Interface mutations in a minibinder against a DUF4625 domain-containing protein

The site on this DUF4625 domain-containing protein from Cytophagales poses a problem of mixed chemistry. Its strands display isoleucines among histidines and charged side chains, and an adjoining loop presents a tyrosine, small polar residues and backbone groups. A binder has to cover the nonpolar surface while compensating the polar groups for the water it displaces.

Target sequence: MKPFKSVLIFLAAGVAGWGCGKNDPEAQDTEAPVITVASPVTGSTFEAGSQIRFEAEIEDNAGLAICNVNIHSNFDGHSHARIAASPLSFEKSFTLTGKKASISELIDIPSDATPGNYHFIVKAIDEARNATGYSDGSTKEIDITISAKN

Starting sequence of the 91-residue minibinder: SHHLDLPAFKHEGEIYVIIEGVVYVLDDERVYRRIMRLVYRFRRLHHRLRRVERETGDEREMRRILRRQRRIIRRVERIVRRYFREKARQQ

The predicted pose of the binder on its target:
Amino acid sequence: MKPFKSVLIFLAAGVAGWGCGKNDPEAQDTEAPVITVASPVTGSTFEAGSQIRFEAEIEDNAGLAICNVNIHSNFDGHSHARIAASPLSFEKSFTLTGKKASISELIDIPSDATPGNYHFIVKAIDEARNATGYSDGSTKEIDITISAKN
Amino acid sequence: SHHLDLPAFKHEGEIYVIIEGVVYVLDDERVYRRIMRLVYRFRRLHHRLRRVERETGDEREMRRILRRQRRIIRRVERIVRRYFREKARQQ
């Protein structure tokens, strides 16, 4: 005899407890955060050993929780045989609070970072666990280039 | 356009994976490494999809890429389901 529905506890990873289908005129907790990235801009080039200035504003109708920044190579399967390979791989998450947040961070590029094309990707999750995505364009993907040091 | 998504990342010692709008939170590094290998493959397909869209608009190739991405999503989903099944058994 099992008096508890243990599945509900795990569905709530967040424990359940919302009657949130009440047609509240406030926006339902189904909308992902809105990200506006001021910097970097698509097509920017950064020298290995320099810094990328990350500037963004993030808004949500319910309340923000996390922003995640990821930078990874976009070499399209090209060989690195002619260049010593040390592709930049960067990831950092920011705890956010409130319905609006501003992020201003400097991201160091190693001096030995492999020159080439990279994707700078910004994602966010709100307190209701609505996440940005590629399907609606709410995840921001910014194409950047790293050039060789000096 | 109909881009698919498979976000995954770490935050404060926890692993976040989003599958079809559902956020899963895990705490197992080995499971994360398995998922991330698939996410990396998914990302390469996404970049290829964007290129095909931009350069040719070849819908047959785009559908091919999307089918490969859906297979990756299903595999990640199986890994996540197994993780939670195993975690429930340990309680």

All structures and binding effects described here are computed, not measured. Each mutant is made from and compared with the reference, the best design up to that point, which is initially the starting sequence.

The first mutant is V23I/H46N. Binder Val23, on the third strand, rests against target Arg129, while binder His46, on the first helix, contacts target Tyr134 and hydrogen bonds to target Glu141. Predicted binding is much weaker, and the reference is unchanged. The mutant cannot be placed reliably on the target. Added bulk on the strand or the loss of the histidine ring could be responsible, but this pair does not separate them.

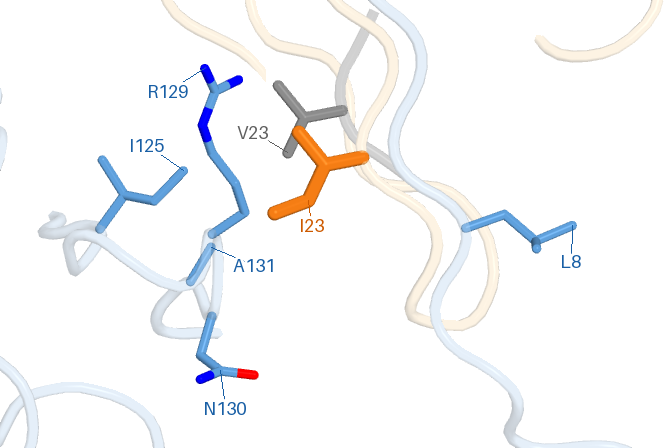
V23I is shown with the old side chain in gray, the new one in orange, and target residues including Ile125, Arg129 and Ala131 in blue. Each close-up shows one of several predicted models, with close polar atoms joined by dashes; the discussion ignores those that don't recur across predictions.

F9H alters the binder's first strand, where Phe9 lies against target Ile66, Asn68 and Ile125. The mutant is predicted to bind much more weakly and is discarded. No dependable bound arrangement emerges. Histidine is smaller and more polar than phenylalanine, so it probably makes a poor cover for the isoleucines.

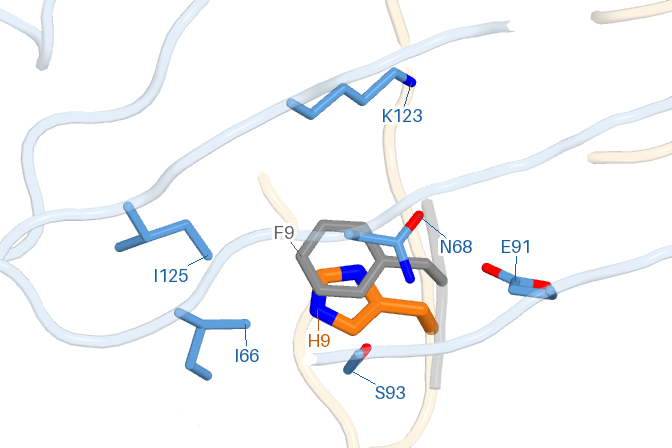
F9H is shown with target Ile66, Asn68, Glu91, Ser93, Lys123 and Ile125.

R51M replaces an arginine on the binder's first helix that forms a salt bridge with target Asp76. The mutation is expected to enhance affinity and enters the reference. Met51 only grazes the aspartate, but the binder shifts: its Asp5 gains a salt bridge to target Lys123, and its Phe9 reaches target Glu91 and Ser93. The benefit may come from this repositioning more than from the methionine itself.

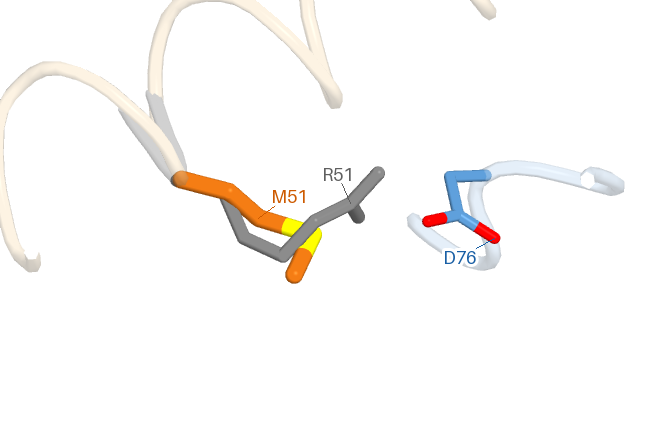
R51M is shown near target Asp76, with the earlier binder superimposed on the new pose.

G21Q adds a side chain to a binder loop where Gly21 makes only glancing contact with target Arg129. This mutant is predicted to bind more tightly, and the reference becomes G21Q/R51M. Gln21 lies along target Thr132 and Gly133 and hydrogen bonds to target Ser135, Asp136 and the backbone of Ala131. The binder moves again, taking its Phe9 off target Ile125. Glutamine probably suits this polar loop because it has the reach that glycine lacks and an amide that both donates and accepts hydrogen bonds.

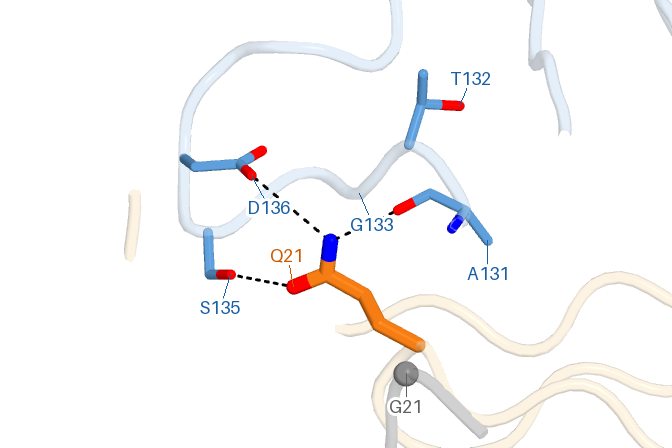
G21Q is shown with target Ala131, Thr132, Gly133, Ser135 and Asp136.

F9Y adds a hydroxyl to binder Phe9, which now touches target Ile66, Asn68, Glu91 and Ser93. It underperforms badly in silico, so phenylalanine stays. The modelled complex is too uncertain to interpret, although the hydroxyl may lack room or a hydrogen-bonding partner. Together with F9H, the result suggests a preference for a wholly nonpolar ring.

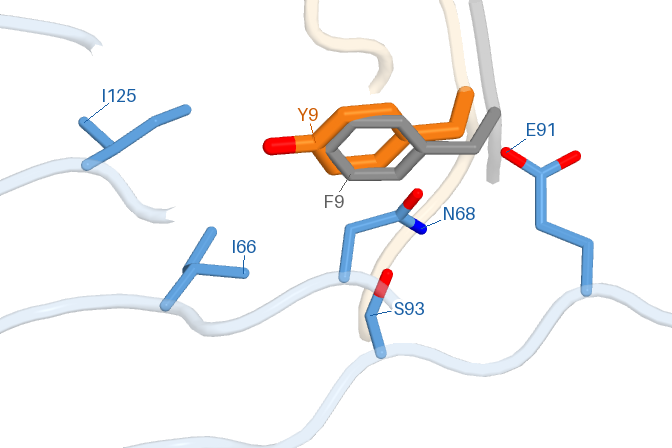
F9Y is shown among target Ile66, Asn68, Glu91, Ser93 and Ile125.

V23I is next made alone, with binder Val23 now contacting target Ile125 and Arg129. Predicted binding is far weaker, and valine is retained. Isoleucine touches the same residues, but the binder is displaced. Its Asp5 gains hydrogen bonds to the target loop backbone while losing the salt bridge to target Lys123, and its Gln21 loses the bond to target Ala131. One extra methylene appears sufficient to disturb polar contacts elsewhere.

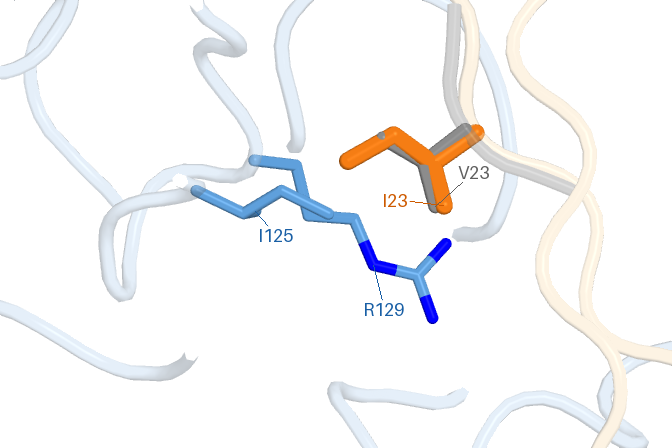
V23I is shown with target Ile125 and Arg129, with the earlier binder superimposed on the new pose.

A8K/R50K introduces two lysines. Binder Ala8, on the first strand, scarcely reaches target Glu91, whereas binder Arg50, on the first helix, leans on target His119 and forms salt bridges with target Glu141 and Asp143. The pair is expected to reduce affinity and is not kept. Lys8 remains peripheral and Lys50 preserves the salt bridges, but the binder shifts and its Arg43 loses a salt bridge to target Glu91. The contacts do not reveal which mutation is responsible.

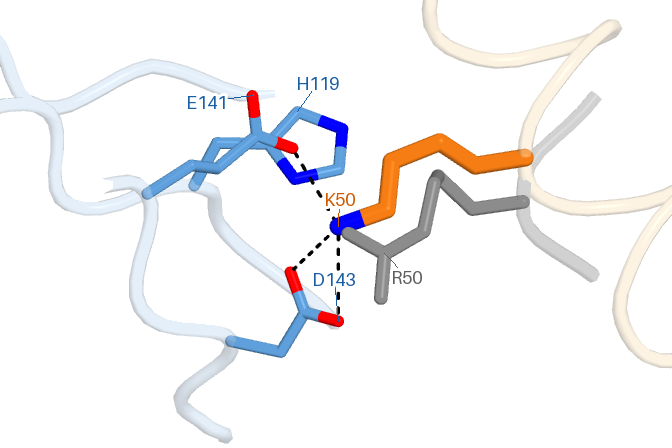
R50K is shown with target His119, Glu141 and Asp143.

D5N removes the charge from binder Asp5, a loop residue that pairs with target Lys123 and touches target Tyr134. The mutant is predicted to bind much more weakly, leaving the reference as it is. Its position on the target is unresolved. Because asparagine is close to aspartate in size and shape, loss of the attraction to the lysine is the likely cause.

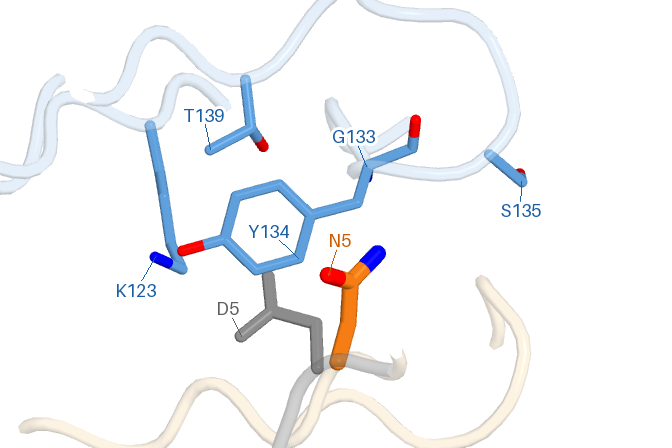
D5N is overlaid on the earlier design's pose beside target Lys123, Gly133, Tyr134, Ser135 and Thr139.

Y16K changes the binder's second strand, where Tyr16 rests on target Ile66. A large loss of affinity is predicted, and the mutation is dropped. The computation yields no trustworthy complex. A flexible, charged lysine is presumably a poor substitute for a broad aromatic face against a hydrocarbon side chain.

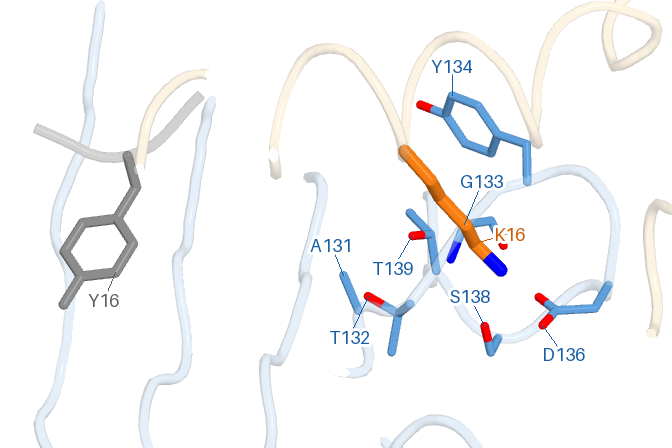
Y16K is overlaid on the earlier design's pose, with target residues including Ala131, Tyr134, Asp136 and Thr139.

D5V puts a branched, nonpolar residue in place of binder Asp5, the neighbor of target Lys123 and Tyr134. Predicted binding is much weaker, so aspartate remains. No well-defined binding mode is found. Valine offers neither a charge nor side-chain hydrogen bonds, which fits the inference that this position needs a carboxylate.

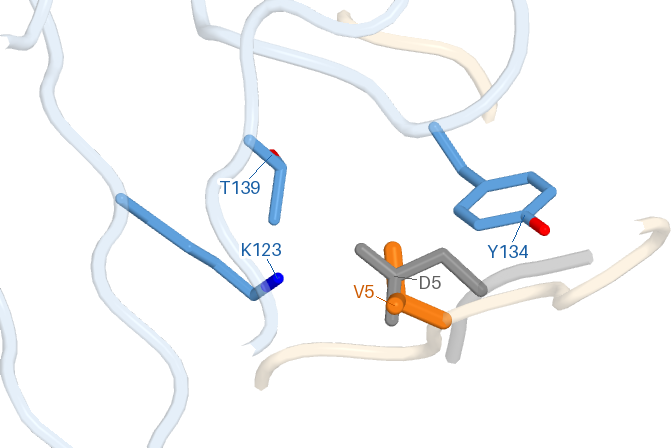
D5V is shown with target Lys123, Tyr134 and Thr139.

Q21D substitutes a shorter, acidic residue for binder Gln21, which hydrogen bonds to target Ala131, Ser135 and Asp136. The mutant underperforms by a wide margin in silico and is set aside. Asp21 makes no persistent contact with the target, and the binder shifts, separating its Val23 from target Ile125. Aspartate is probably too short, cannot donate the amide's hydrogen bonds, and may be repelled by target Asp136.

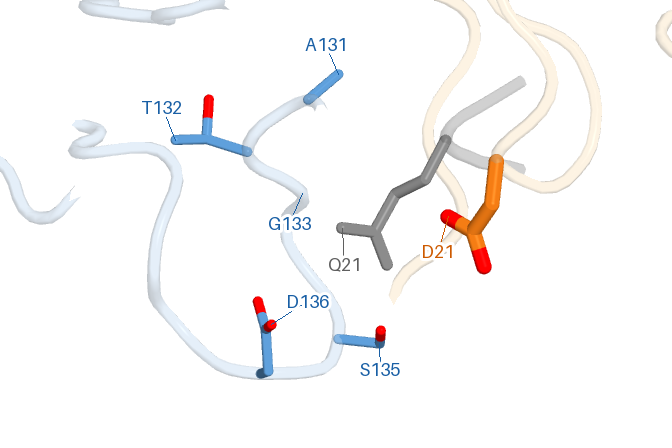
Q21D is shown with target Ala131, Thr132, Gly133, Ser135 and Asp136.

P7A/M51R replaces binder Pro7, which sits on the first strand against target Lys123, and restores arginine in place of binder Met51, which has no lasting target contact. The mutant is predicted to bind much more tightly and becomes the reference, now P7A/G21Q relative to the start. Ala7 still touches the lysine, and Arg51 does not recover its original salt bridge. Elsewhere, binder Asp5 gains contact with target Gly133 and a hydrogen bond to the backbone of target Tyr134, while binder Phe9 returns to target Ile125. Removing proline frees the backbone and restores an amide hydrogen, which may let the strand settle better, but neither mutation is tested alone in this background.

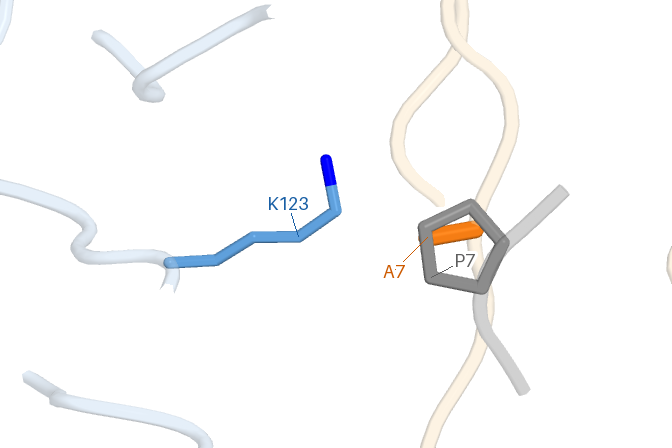
P7A is shown beside target Lys123.

V23S/R50Y alters binder Val23, which contacts target Ile125 and Arg129, and binder Arg50, which hydrogen bonds to target His119 and pairs with target Glu141 and Asp143. Predicted binding is about the same, and the reference stands. Ser23 stays against the isoleucine and hydrogen bonds to the backbone of target Arg129, whereas Tyr50 merely brushes target Asp143. The new hydrogen bonds may offset the lost salt bridges, or both changes may matter little.

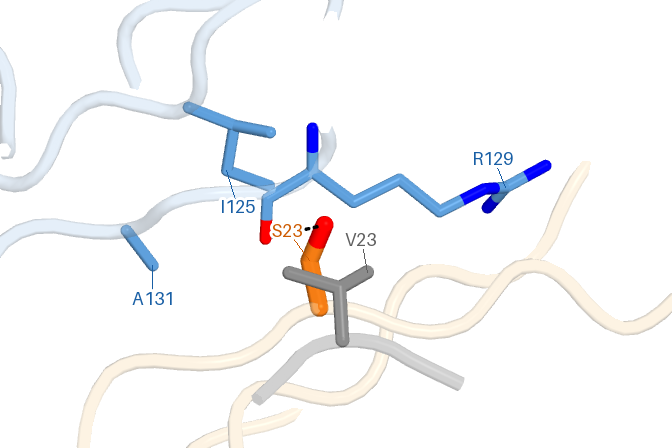
V23S is shown with target Ile125, Arg129 and Ala131.

D5N/Q21R changes two binder loop residues. Asp5 now pairs with target Lys123 and hydrogen bonds to target Thr139 and the Tyr134 backbone, while Gln21 engages the target loop between Ala131 and Asp136. The mutant is predicted to bind more weakly and is not carried forward. Asn5 loses the salt bridge and bonds to the backbone of target Thr132, and Arg21 trades the glutamine's network for a salt bridge to target Asp136. That pairing might explain why the penalty is milder than for D5N alone, although the two mutants have different references.

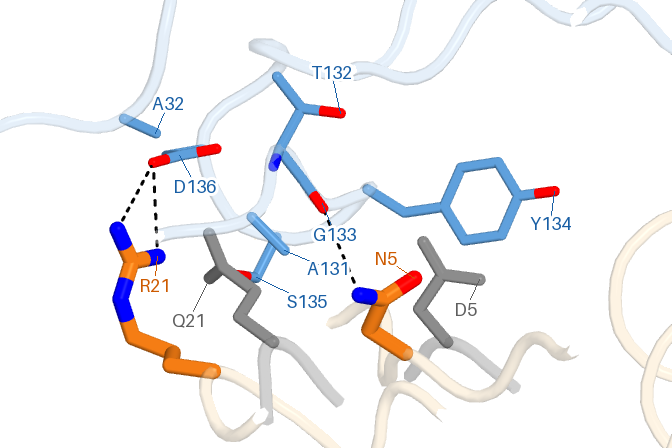
D5N and Q21R are shown with target residues including Ala131, Thr132, Gly133, Tyr134 and Asp136.

D5Y places an aromatic ring where binder Asp5 meets target Lys123, Gly133, Tyr134 and Thr139. It is expected to reduce affinity greatly and is rejected. Tyr5 lies against target Lys123, Tyr134 and Thr139 but makes none of the aspartate's polar bonds, and binder Gln21 loses its hydrogen bond to target Ser135. Surface contact alone apparently cannot replace the carboxylate.

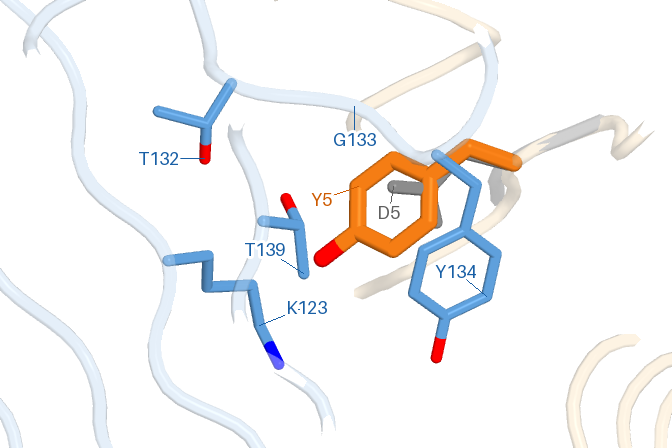
D5Y is shown with target Lys123, Thr132, Gly133, Tyr134 and Thr139.

I18M alters the binder's second strand, where Ile18 contacts target Ile125 and Ala131. The mutant performs about as well as the reference in silico, and isoleucine is kept. Met18 remains on target Ile125 and exchanges target Ala131 for Lys123, while binder Gln21 loses its backbone-to-backbone bond with that alanine. The position seems to tolerate a different shape of nonpolar side chain.

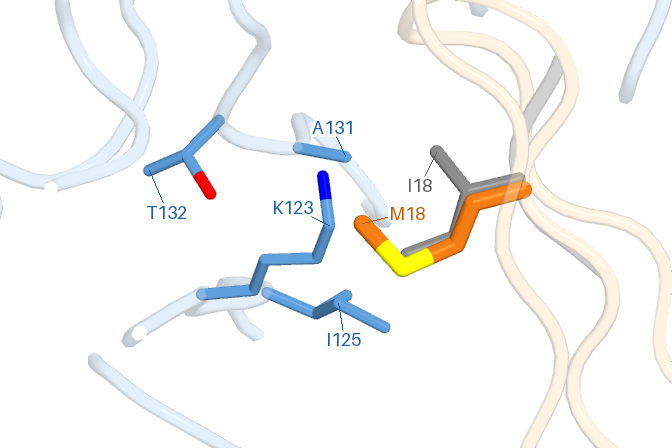
I18M is shown with target Lys123, Ile125, Ala131 and Thr132.

D5K reverses the charge of binder Asp5, the salt-bridge partner of target Lys123. Predicted binding is far weaker, and the reference is unchanged. Lys5 touches only target Thr132 and Gly133, and the binder shifts so that its Gln21 comes away from target Ala131. Loss of the ion pair, perhaps compounded by repulsion between the lysines, is consistent with the other substitutions here.

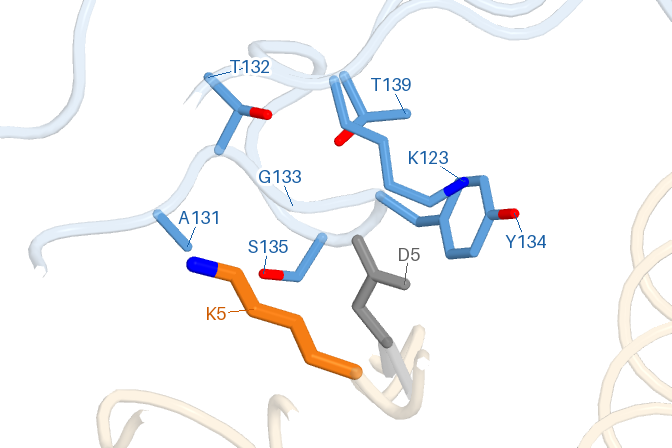
D5K is shown with target residues including Lys123, Ala131, Thr132, Gly133 and Tyr134.

The best design overall is P7A/G21Q, which is predicted to bind much more tightly than the starting minibinder. Its sequence is: SHHLDLAAFKHEGEIYVIIEQVVYVLDDERVYRRIMRLVYRFRRLHHRLRRVERETGDEREMRRILRRQRRIIRRVERIVRRYFREKARQQ

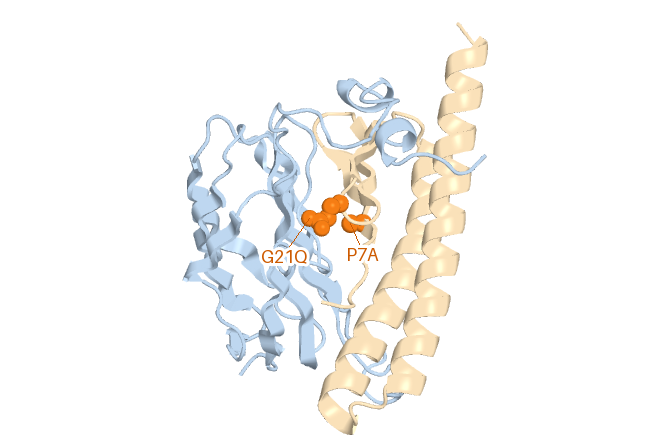
The final complex is shown with the target in pale blue, the binder in pale orange, and side chains that differ from the start as orange spheres.

Against this target, the predictions favor a closely fitted nonpolar patch flanked by specific polar contacts. On the binder's strands, Phe9, Tyr16, Ile18 and Val23 cover target Ile66 and Ile125. The preferred side chains are a nonpolar ring at position 9, tyrosine over lysine at 16, isoleucine or methionine at 18, and a compact residue at 23. In the binder's loops, aspartate at position 5 complements target Lys123, and glutamine at 21 supplies a long, neutral amide to the target loop from Ala131 to Asp136. Alanine at binder position 7 is favored as well, though only tested together with the return of Arg51. On the binder's helix, His46, His47 and Arg50 meet the polar region around target His119 and Glu141, but their individual contributions remain unresolved. The predictions argue against removing the charge at binder position 5, adding polarity at 9, putting lysine at 16, placing a short acid at 21, or enlarging 23 to isoleucine.